# A helical minibinder against a YwqK family antitoxin

The surface this binder covers is mostly β-sheet, with exposed aromatic side chains bordered by charged residues on the strands and loops. It belongs to a YwqK family antitoxin from Micrococcales, possibly a single domain of that protein.

Target sequence: MSAVEHFDGEVKSGDAEYWYRSGRKKAEGRFADGLFTGTWTWWRDNGELLQQGAFVAGEQHGLWRRWHDTGALMDEGEWVHGKRSGEWTHYDKLGEVRRVVTHPAR

Starting binder, 84 residues: DPGELLREFEAAEDDSQRNAVVTDQIWELVDAGYLSEEQARSLIRTMWPLSLESDDPKVQERLDRLWEGVARLHDAVMRRLAAQ

In silico complex, binder last:
Amino acid sequence: MSAVEHFDGEVKSGDAEYWYRSGRKKAEGRFADGLFTGTWTWWRDNGELLQQGAFVAGEQHGLWRRWHDTGALMDEGEWVHGKRSGEWTHYDKLGEVRRVVTHPAR
Amino acid sequence: DPGELLREFEAAEDDSQRNAVVTDQIWELVDAGYLSEEQARSLIRTMWPLSLESDDPKVQERLDRLWEGVARLHDAVMRRLAAQ
């Protein structure tokens, strides 16, 4: 077993969890009408966080973060209507700001 | 820089990070007039759930085709626009 999913009829709906073959958590979140909704979290197979953020109707929305394979934050910023918006900050593996990219406000 | 997103795609460490880069590429294609918003949403809504089942080789092949197709189109379009 590598997943637990729930359905409303034939359509994915509700909480979902996924695991690596190792048994460690790979991803978790929710579906509504077959689409990603709410906060989704991904992990690396070493147990560290990989990526986290929310979806609205299958599109990325709100604050999103990614992490390096060391567990340090890699970048963060916002998605609005499925597009990056505003300032995105990128960090090196030592935690220092490497770059700030500004996207059009959405 | 027309090559930046392709380099990010190639550097991505897992499927969810690749999905995020390809989502950026899809929206740049919409902004450039090569995809409609409806086409973009359809691709994005298909791509993300597929990445959760990539242990199945048939699913991985579908996902690879989607990613590579978008990335190639995006690269060609961005290079064309940069040459104008």

Every structure here is computed, and every gain, loss or tie is an estimate rather than a measurement. Mutations are always in the binder, and each variant is made from the running best, initially the starting design.

## 1. D14E+R41S+P49L

Set D14E+R41S+P49L against the running best, and the predicted advantage goes to the running best. In helix 3, Ser41 cannot keep arginine's salt bridge to target Glu59, while Leu49 simply takes over proline's packing against target Phe31 and Phe36. In the loop before helix 2, Glu14 loses aspartate's contact with target Leu50. The whole binder also shifts, so the blame is hard to place.

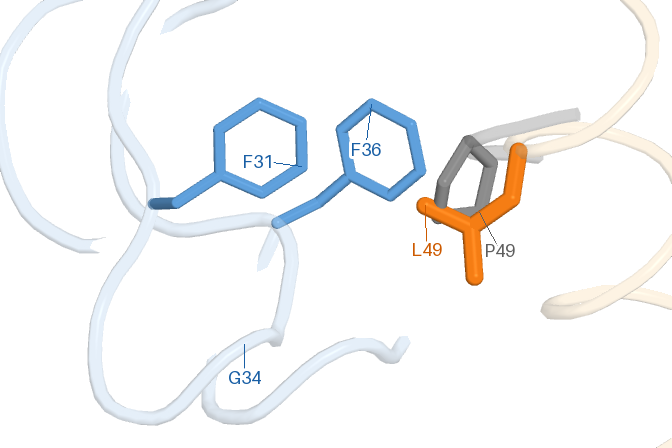
P49L near target Phe31, Gly34 and Phe36, with the old side chain gray, the new one orange and target residues blue. These views use one predicted model apiece and draw its polar contacts as dashes; the text counts only contacts that most of the models share.

## 2. E4K+E53R

E4K+E53R makes essentially no difference to predicted complex formation. Lys4, in helix 1, gives up a salt bridge to target Arg99. In helix 3, Glu53 pairs with target Lys12 but lies close to target Glu5; Arg53 pairs with Glu5 instead and rests on target Tyr18. These changes may cancel, or neither may matter much. The running best stays.

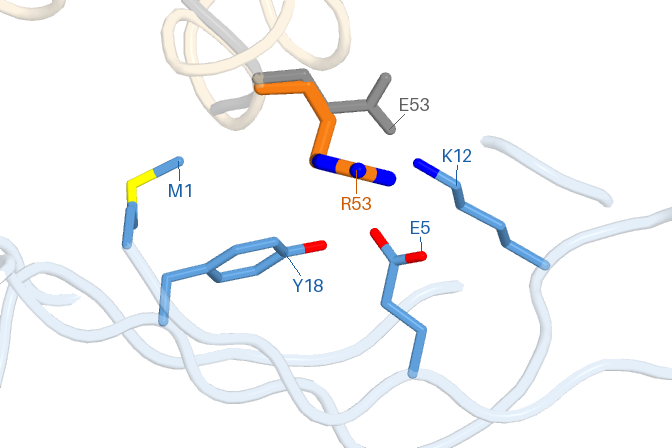
E53R with target Met1, Glu5, Lys12 and Tyr18.

## 3. R41N+S51L

The binder bearing R41N+S51L is predicted to engage the target less tightly than the running best. Asn41, short and neutral, only grazes target Glu59. Leu51, in helix 3, adds bulk but remains as marginal a contact as the serine. The lost salt bridge is the likelier cause, although contacts around the start of helix 2 also rearrange.

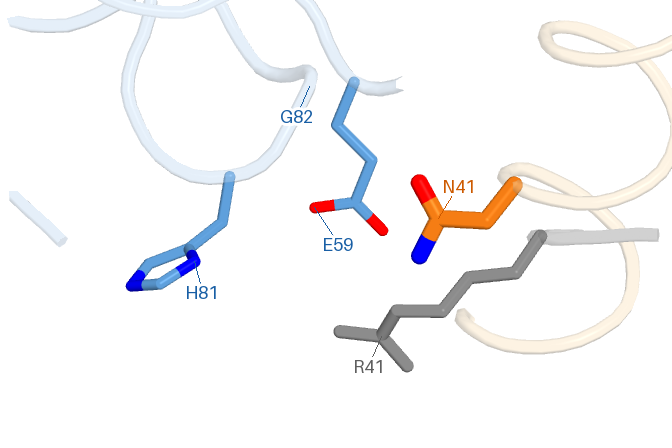
R41N with target Glu59, His81 and Gly82.

## 4. R41N+R45F

Should R41N+R45F be made, predicted recognition deteriorates sharply. No reliable bound arrangement emerges, so we can only consider what is removed. Besides binder Arg41's salt bridge, that is Arg45, which lies along target Leu35 and Gly58 and hydrogen-bonds to the backbone of Ala57. A phenylalanine side chain cannot donate that bond.

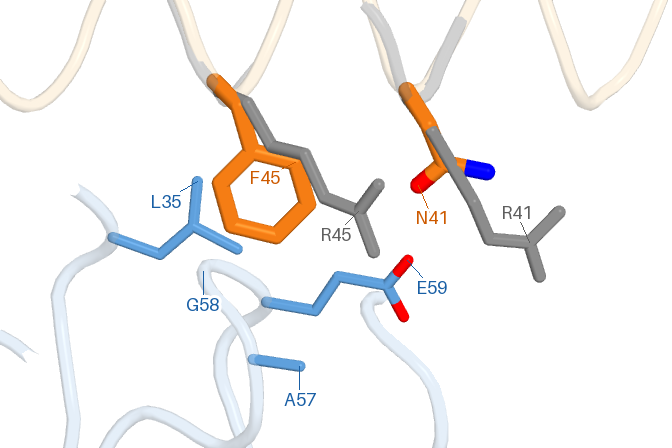
R45F and R41N, laid onto the earlier design's pose, with target Leu35, Ala57, Gly58 and Glu59.

## 5. E4D+S16I+T23R

Once E4D+S16I+T23R is in the sequence, predicted affinity is lower. In helix 2, Ile16 packs against target Trp42, Leu50 and Gln51 but loses the serine's backbone hydrogen bond to Gln51. Arg23 keeps threonine's contact with target Trp79 and adds a hydrogen bond to Gln60. The shorter Asp4 lets go of target Arg99, and binder Glu13 parts from target Arg44. The new contacts apparently do not cover the losses.

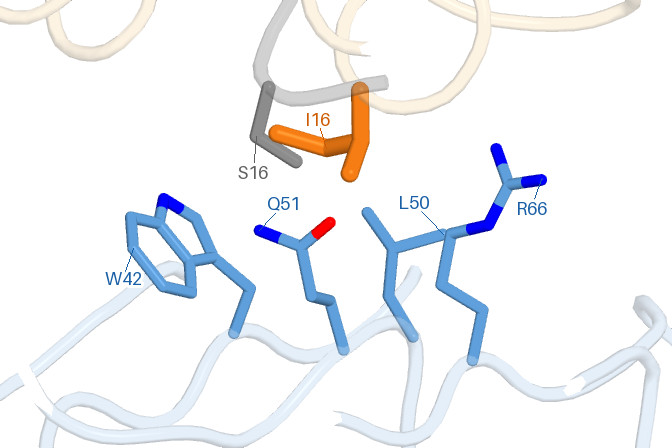
S16I with target Trp42, Leu50, Gln51 and Arg66.

## 6. R45Y+L52Y

Comparing R45Y+L52Y with the running best, the prediction favors the running best by a wide margin. Both tyrosines find hydrogen bonds, Tyr45 to target Glu59 and Tyr52 to target Lys12 and Trp42. But Leu52 nestles among target Tyr18, Phe36 and Trp40, and its replacement loses Trp40, while binder Trp48 loses target Gln60. The rings may be too bulky for helix 3 to seat properly.

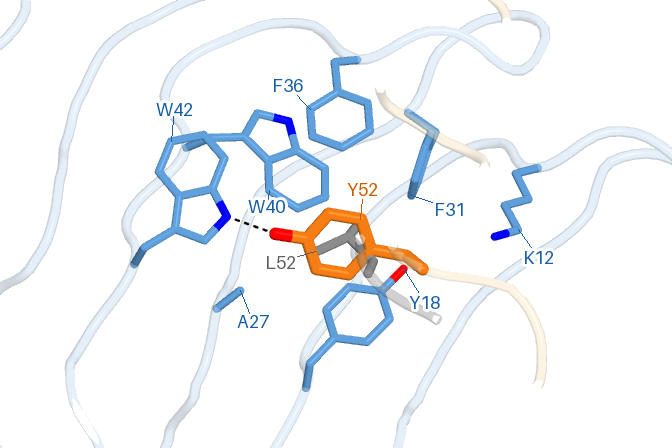
L52Y with target Lys12, Tyr18, Ala27, Phe31, Phe36, Trp40 and Trp42.

## 7. E53I+Q60K+E68D

For E53I+Q60K+E68D, the computed effect on complex formation is a gain. Ile53 trades glutamate's mixed electrostatics for packing against target Tyr18 and Phe36, with a backbone hydrogen bond to Lys26. Positions 60 and 68, in helix 4, have no lasting contact before or after. A hydrophobic side chain beside aromatic rings is the natural explanation, though it is not tested alone. This variant becomes the running best.

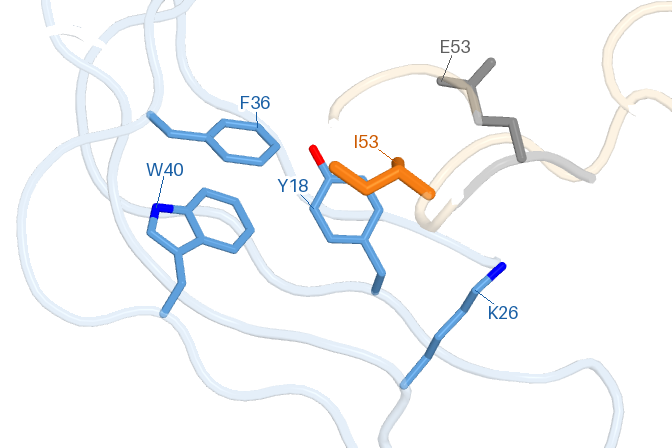
E53I, with the old binder laid onto the new pose, beside target Tyr18, Lys26, Phe36 and Trp40.

## 8. E8K+E13K+W27Y

With E8K+E13K+W27Y, the binder is expected to hold the target far less tightly. In the running best, binder Glu8 pairs with target Arg99, and Glu13 with Lys93 while hydrogen-bonding to His68; neither lysine finds a partner. In helix 2, Tyr27 loses tryptophan's hydrogen bond to the target's Gly82 backbone and its packing against Lys83. The binder shifts, plausibly because several supports go at once.

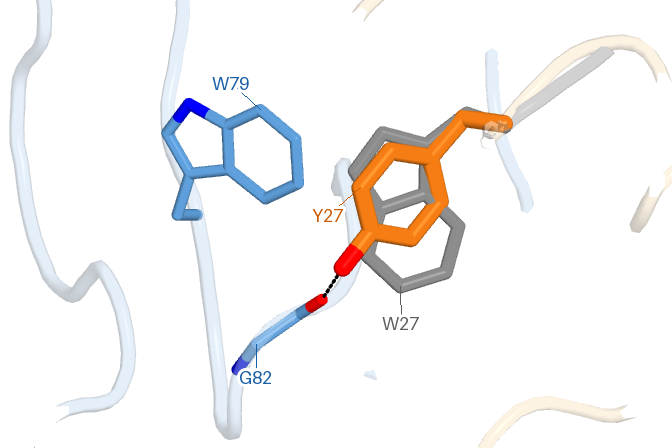
W27Y, with the old binder laid onto the new pose, beside target Trp79 and Gly82.

## 9. E4R+Q17E

Make E4R+Q17E, and modelled recognition deteriorates. Arg4 puts a positive charge beside target Arg99, formerly its salt-bridge partner. In helix 2, Glu17 leaves glutamine's place against target Arg66 for Leu50 and Arg44. Binder Asp14 loses its own bridge to Arg44, so the new pairing looks like an exchange with little to gain.

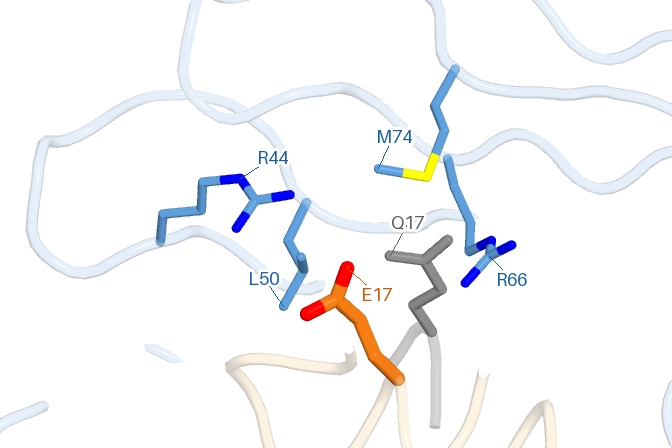
Q17E with target Arg44, Leu50, Arg66 and Met74.

## 10. E4R+E8A

With E4R+E8A in place, predicted affinity is about unchanged. Both binder glutamates lose their pairing with target Arg99, and neither replacement makes a lasting contact. Those bridges seem dispensable in this design, which points toward Q17E as the cost in variant 9. The running best is kept.

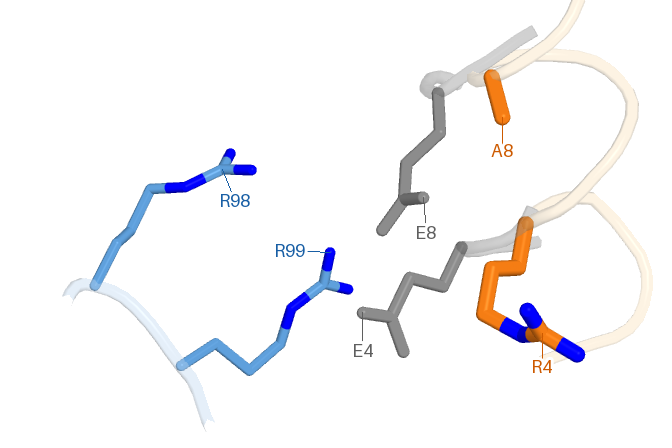
E4R and E8A with target Arg98 and Arg99.

## 11. D24Y+W48H

Between D24Y+W48H and the running best, the computed advantage lies heavily with the running best. Binder Trp48, in helix 3, sits among target Phe36, Trp42, Gln51, Phe55 and Gln60; the smaller, more polar histidine retains only Gln60. In helix 2, Tyr24 swaps aspartate's salt bridge with target Arg84 for packing against His103. Vacating the aromatic pocket is probably costly, but the lost bridge may contribute.

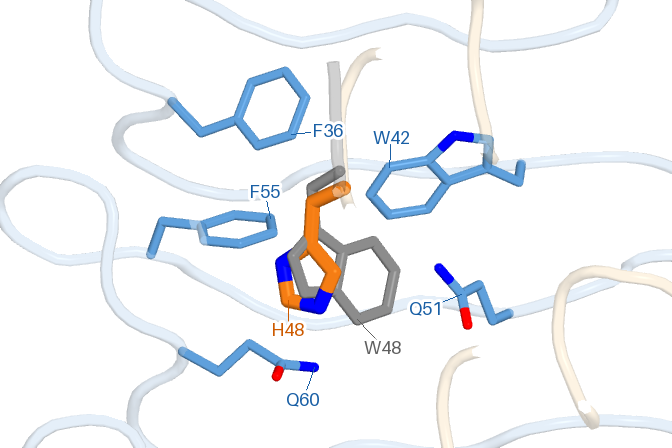
W48H with target Phe36, Trp42, Gln51, Phe55 and Gln60.

## 12. D14W+T23L+R41H

The predicted consequence of D14W+T23L+R41H is a large loss. The complex is too uncertain for new contacts to be read. The mutations remove binder Asp14's bridge to target Arg44, Thr23's fit against Trp79, and Arg41's links to Glu59 and the His81 backbone. Histidine, shorter and mostly uncharged, is an unlikely stand-in for that arginine.

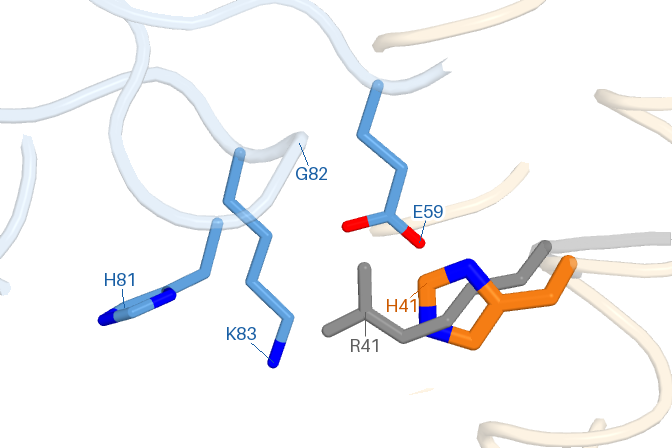
R41H, laid onto the earlier design's pose, with target Glu59, His81, Gly82 and Lys83.

## 13. F9Y+P49R

The binder carrying F9Y+P49R is predicted to engage the target more tightly. Pro49 only brushes target Phe36 in the running best, whereas Arg49 reaches the backbone of target Gly34 and hydrogen-bonds to it. Nearby, binder Arg45 settles against target Leu35 and Leu52 against Tyr18, although some salt bridges lapse. Position 9, in helix 1, stays clear of the target, so I suspect Arg49 matters more. Both mutations pass into the new running best.

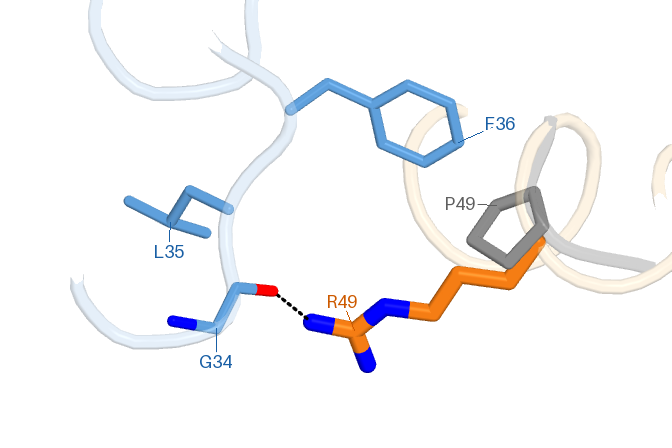
P49R with target Gly34, Leu35 and Phe36.

## 14. R41Y+L52Y

If R41Y+L52Y is introduced, recognition is expected to deteriorate severely. There is no trustworthy model of this complex. The variant gives up binder Arg41's bridge to target Glu59 and Leu52's fit among target Tyr18, Phe36 and Trp40. Both positions have featured in earlier losses, and their shares cannot be separated.

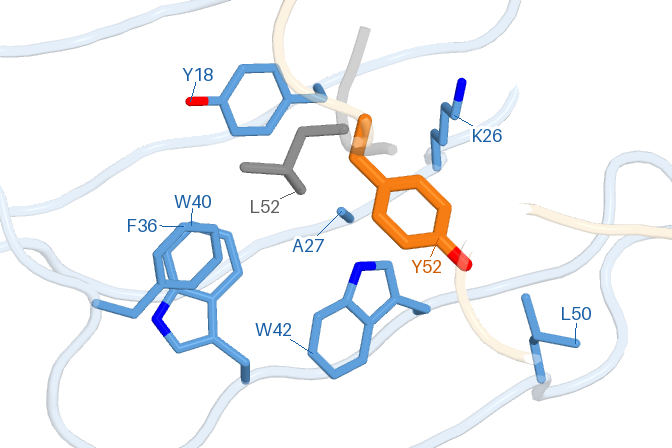
L52Y with target Tyr18, Lys26, Ala27, Phe36, Trp40, Trp42 and Leu50.

## 15. D14W+D55Q

Once D14W+D55Q is present, computed affinity is lower. Trp14 forfeits the bridge to target Arg44 and finds nothing to rest on, though binder Glu13 takes over that pairing. In the loop after helix 3, Asp55 packs against and hydrogen-bonds to target Arg21. Gln55 keeps a backbone bond there and adds bonds to target Trp19 and Lys26, but loses the packing. The contacts do not single out a cause.

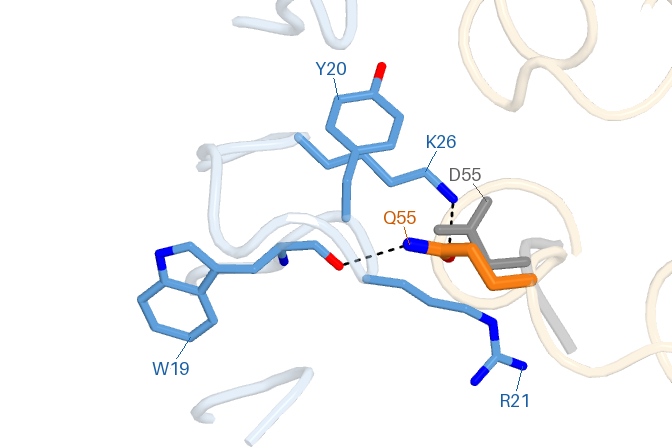
D55Q with target Trp19, Tyr20, Arg21 and Lys26.

## 16. V21P+L73R

Weighing V21P+L73R against the running best, the predicted advantage goes to the variant. Pro21, in helix 2, only skims target Arg66 and Arg84, much as valine skims Arg84, and position 73 in helix 4 makes no lasting contact either way. The differences lie elsewhere: binder Glu8 moves from target Arg99 to Arg66, and Glu4 pairs with Arg98. Proline may reshape helix 2 and reposition helix 1, but the mutated residues' own contacts do not explain the gain. This becomes the running best.

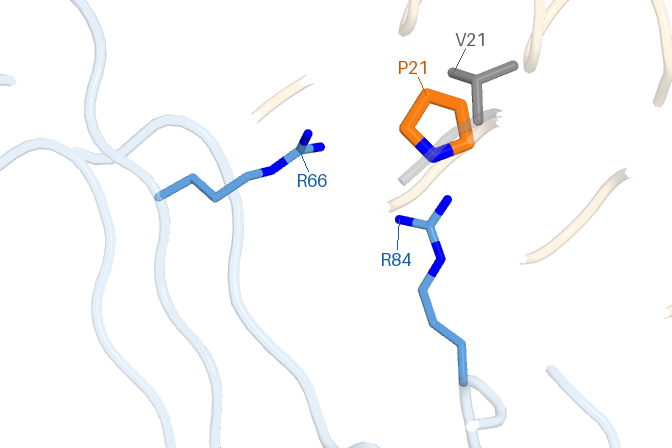
V21P with target Arg66 and Arg84.

## 17. S16G+W48Y

For complex formation, S16G+W48Y brings a large predicted loss. The binder cannot be placed with any assurance. Glycine removes the side chain with which Ser16 touches target Trp42 and hydrogen-bonds to Gln51, and it tends to destabilize helices. Tyrosine is aromatic, but may not fill the target pocket as Trp48 does.

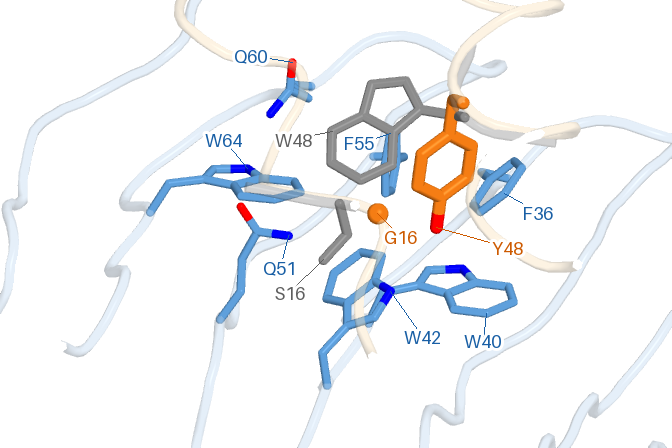
W48Y and S16G, laid onto the earlier design's pose, with target Phe36, Trp40, Trp42, Gln51, Phe55, Gln60 and Trp64.

## 18. E8D+Q17F

The binder with E8D+Q17F is modelled as engaging the target less tightly. Phe17 still packs against target Leu50, Arg66 and Met74, but loses glutamine's hydrogen bonds, including those to the backbones of Leu50 and Trp67. Asp8, a methylene shorter, drops the bridges to target Arg66 and Arg84. Lost polar contacts at either position could account for the result.

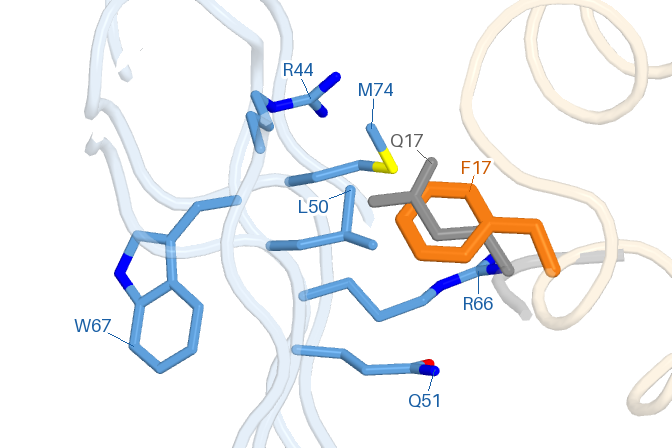
Q17F with target Arg44, Leu50, Gln51, Arg66, Trp67 and Met74.

## What this target wants from a binder

The best design is variant 16, carrying F9Y+V21P+P49R+E53I+Q60K+E68D+L73R. It is predicted to bind far better than the start, and its interface is modelled with confidence.

Final sequence: DPGELLREYEAAEDDSQRNAPVTDQIWELVDAGYLSEEQARSLIRTMWRLSLISDDPKVKERLDRLWDGVARRHDAVMRRLAAQ

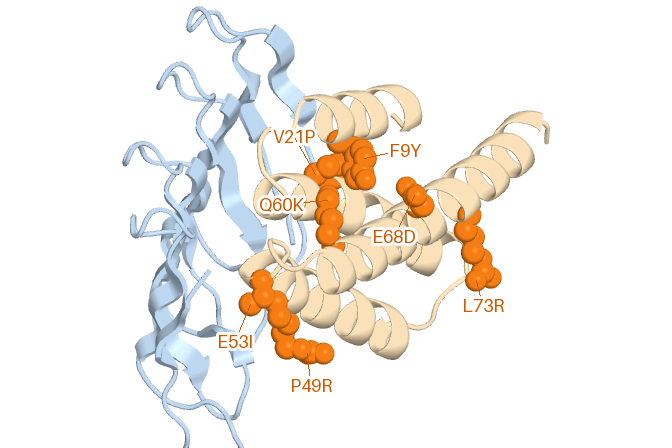
The whole final complex, target pale blue and binder pale orange, with side chains that differ from the start as orange spheres.

Because the mutations come in groups, preferences at single positions are inferences. On helix 3, the predictions favor tryptophan at 48 in the pocket of target Phe36, Trp42, Phe55, Gln60 and Trp64. Beside it they favor aliphatic residues, Leu52 and Ile53, against the aromatic patch around target Tyr18. Arginines suit the rim: Arg41 for target Glu59, Arg45 along Leu35, and probably Arg49 near the Gly34 backbone.

On helix 2, they favor Ser16 and Gln17 for hydrogen bonding to the target's strands, Asp24 opposite target Arg84, and Trp27 against target Gly82 and Lys83. Glutamates at binder positions 8 and 13 complement the target's basic residues in the final design, while position 4 appears tolerant.

The changes to avoid, as far as the predictions go, are replacing Arg41, shrinking Trp48, putting aromatic rings at 45 or 52, and trading the polar side chains at 16 and 17 for hydrophobic bulk.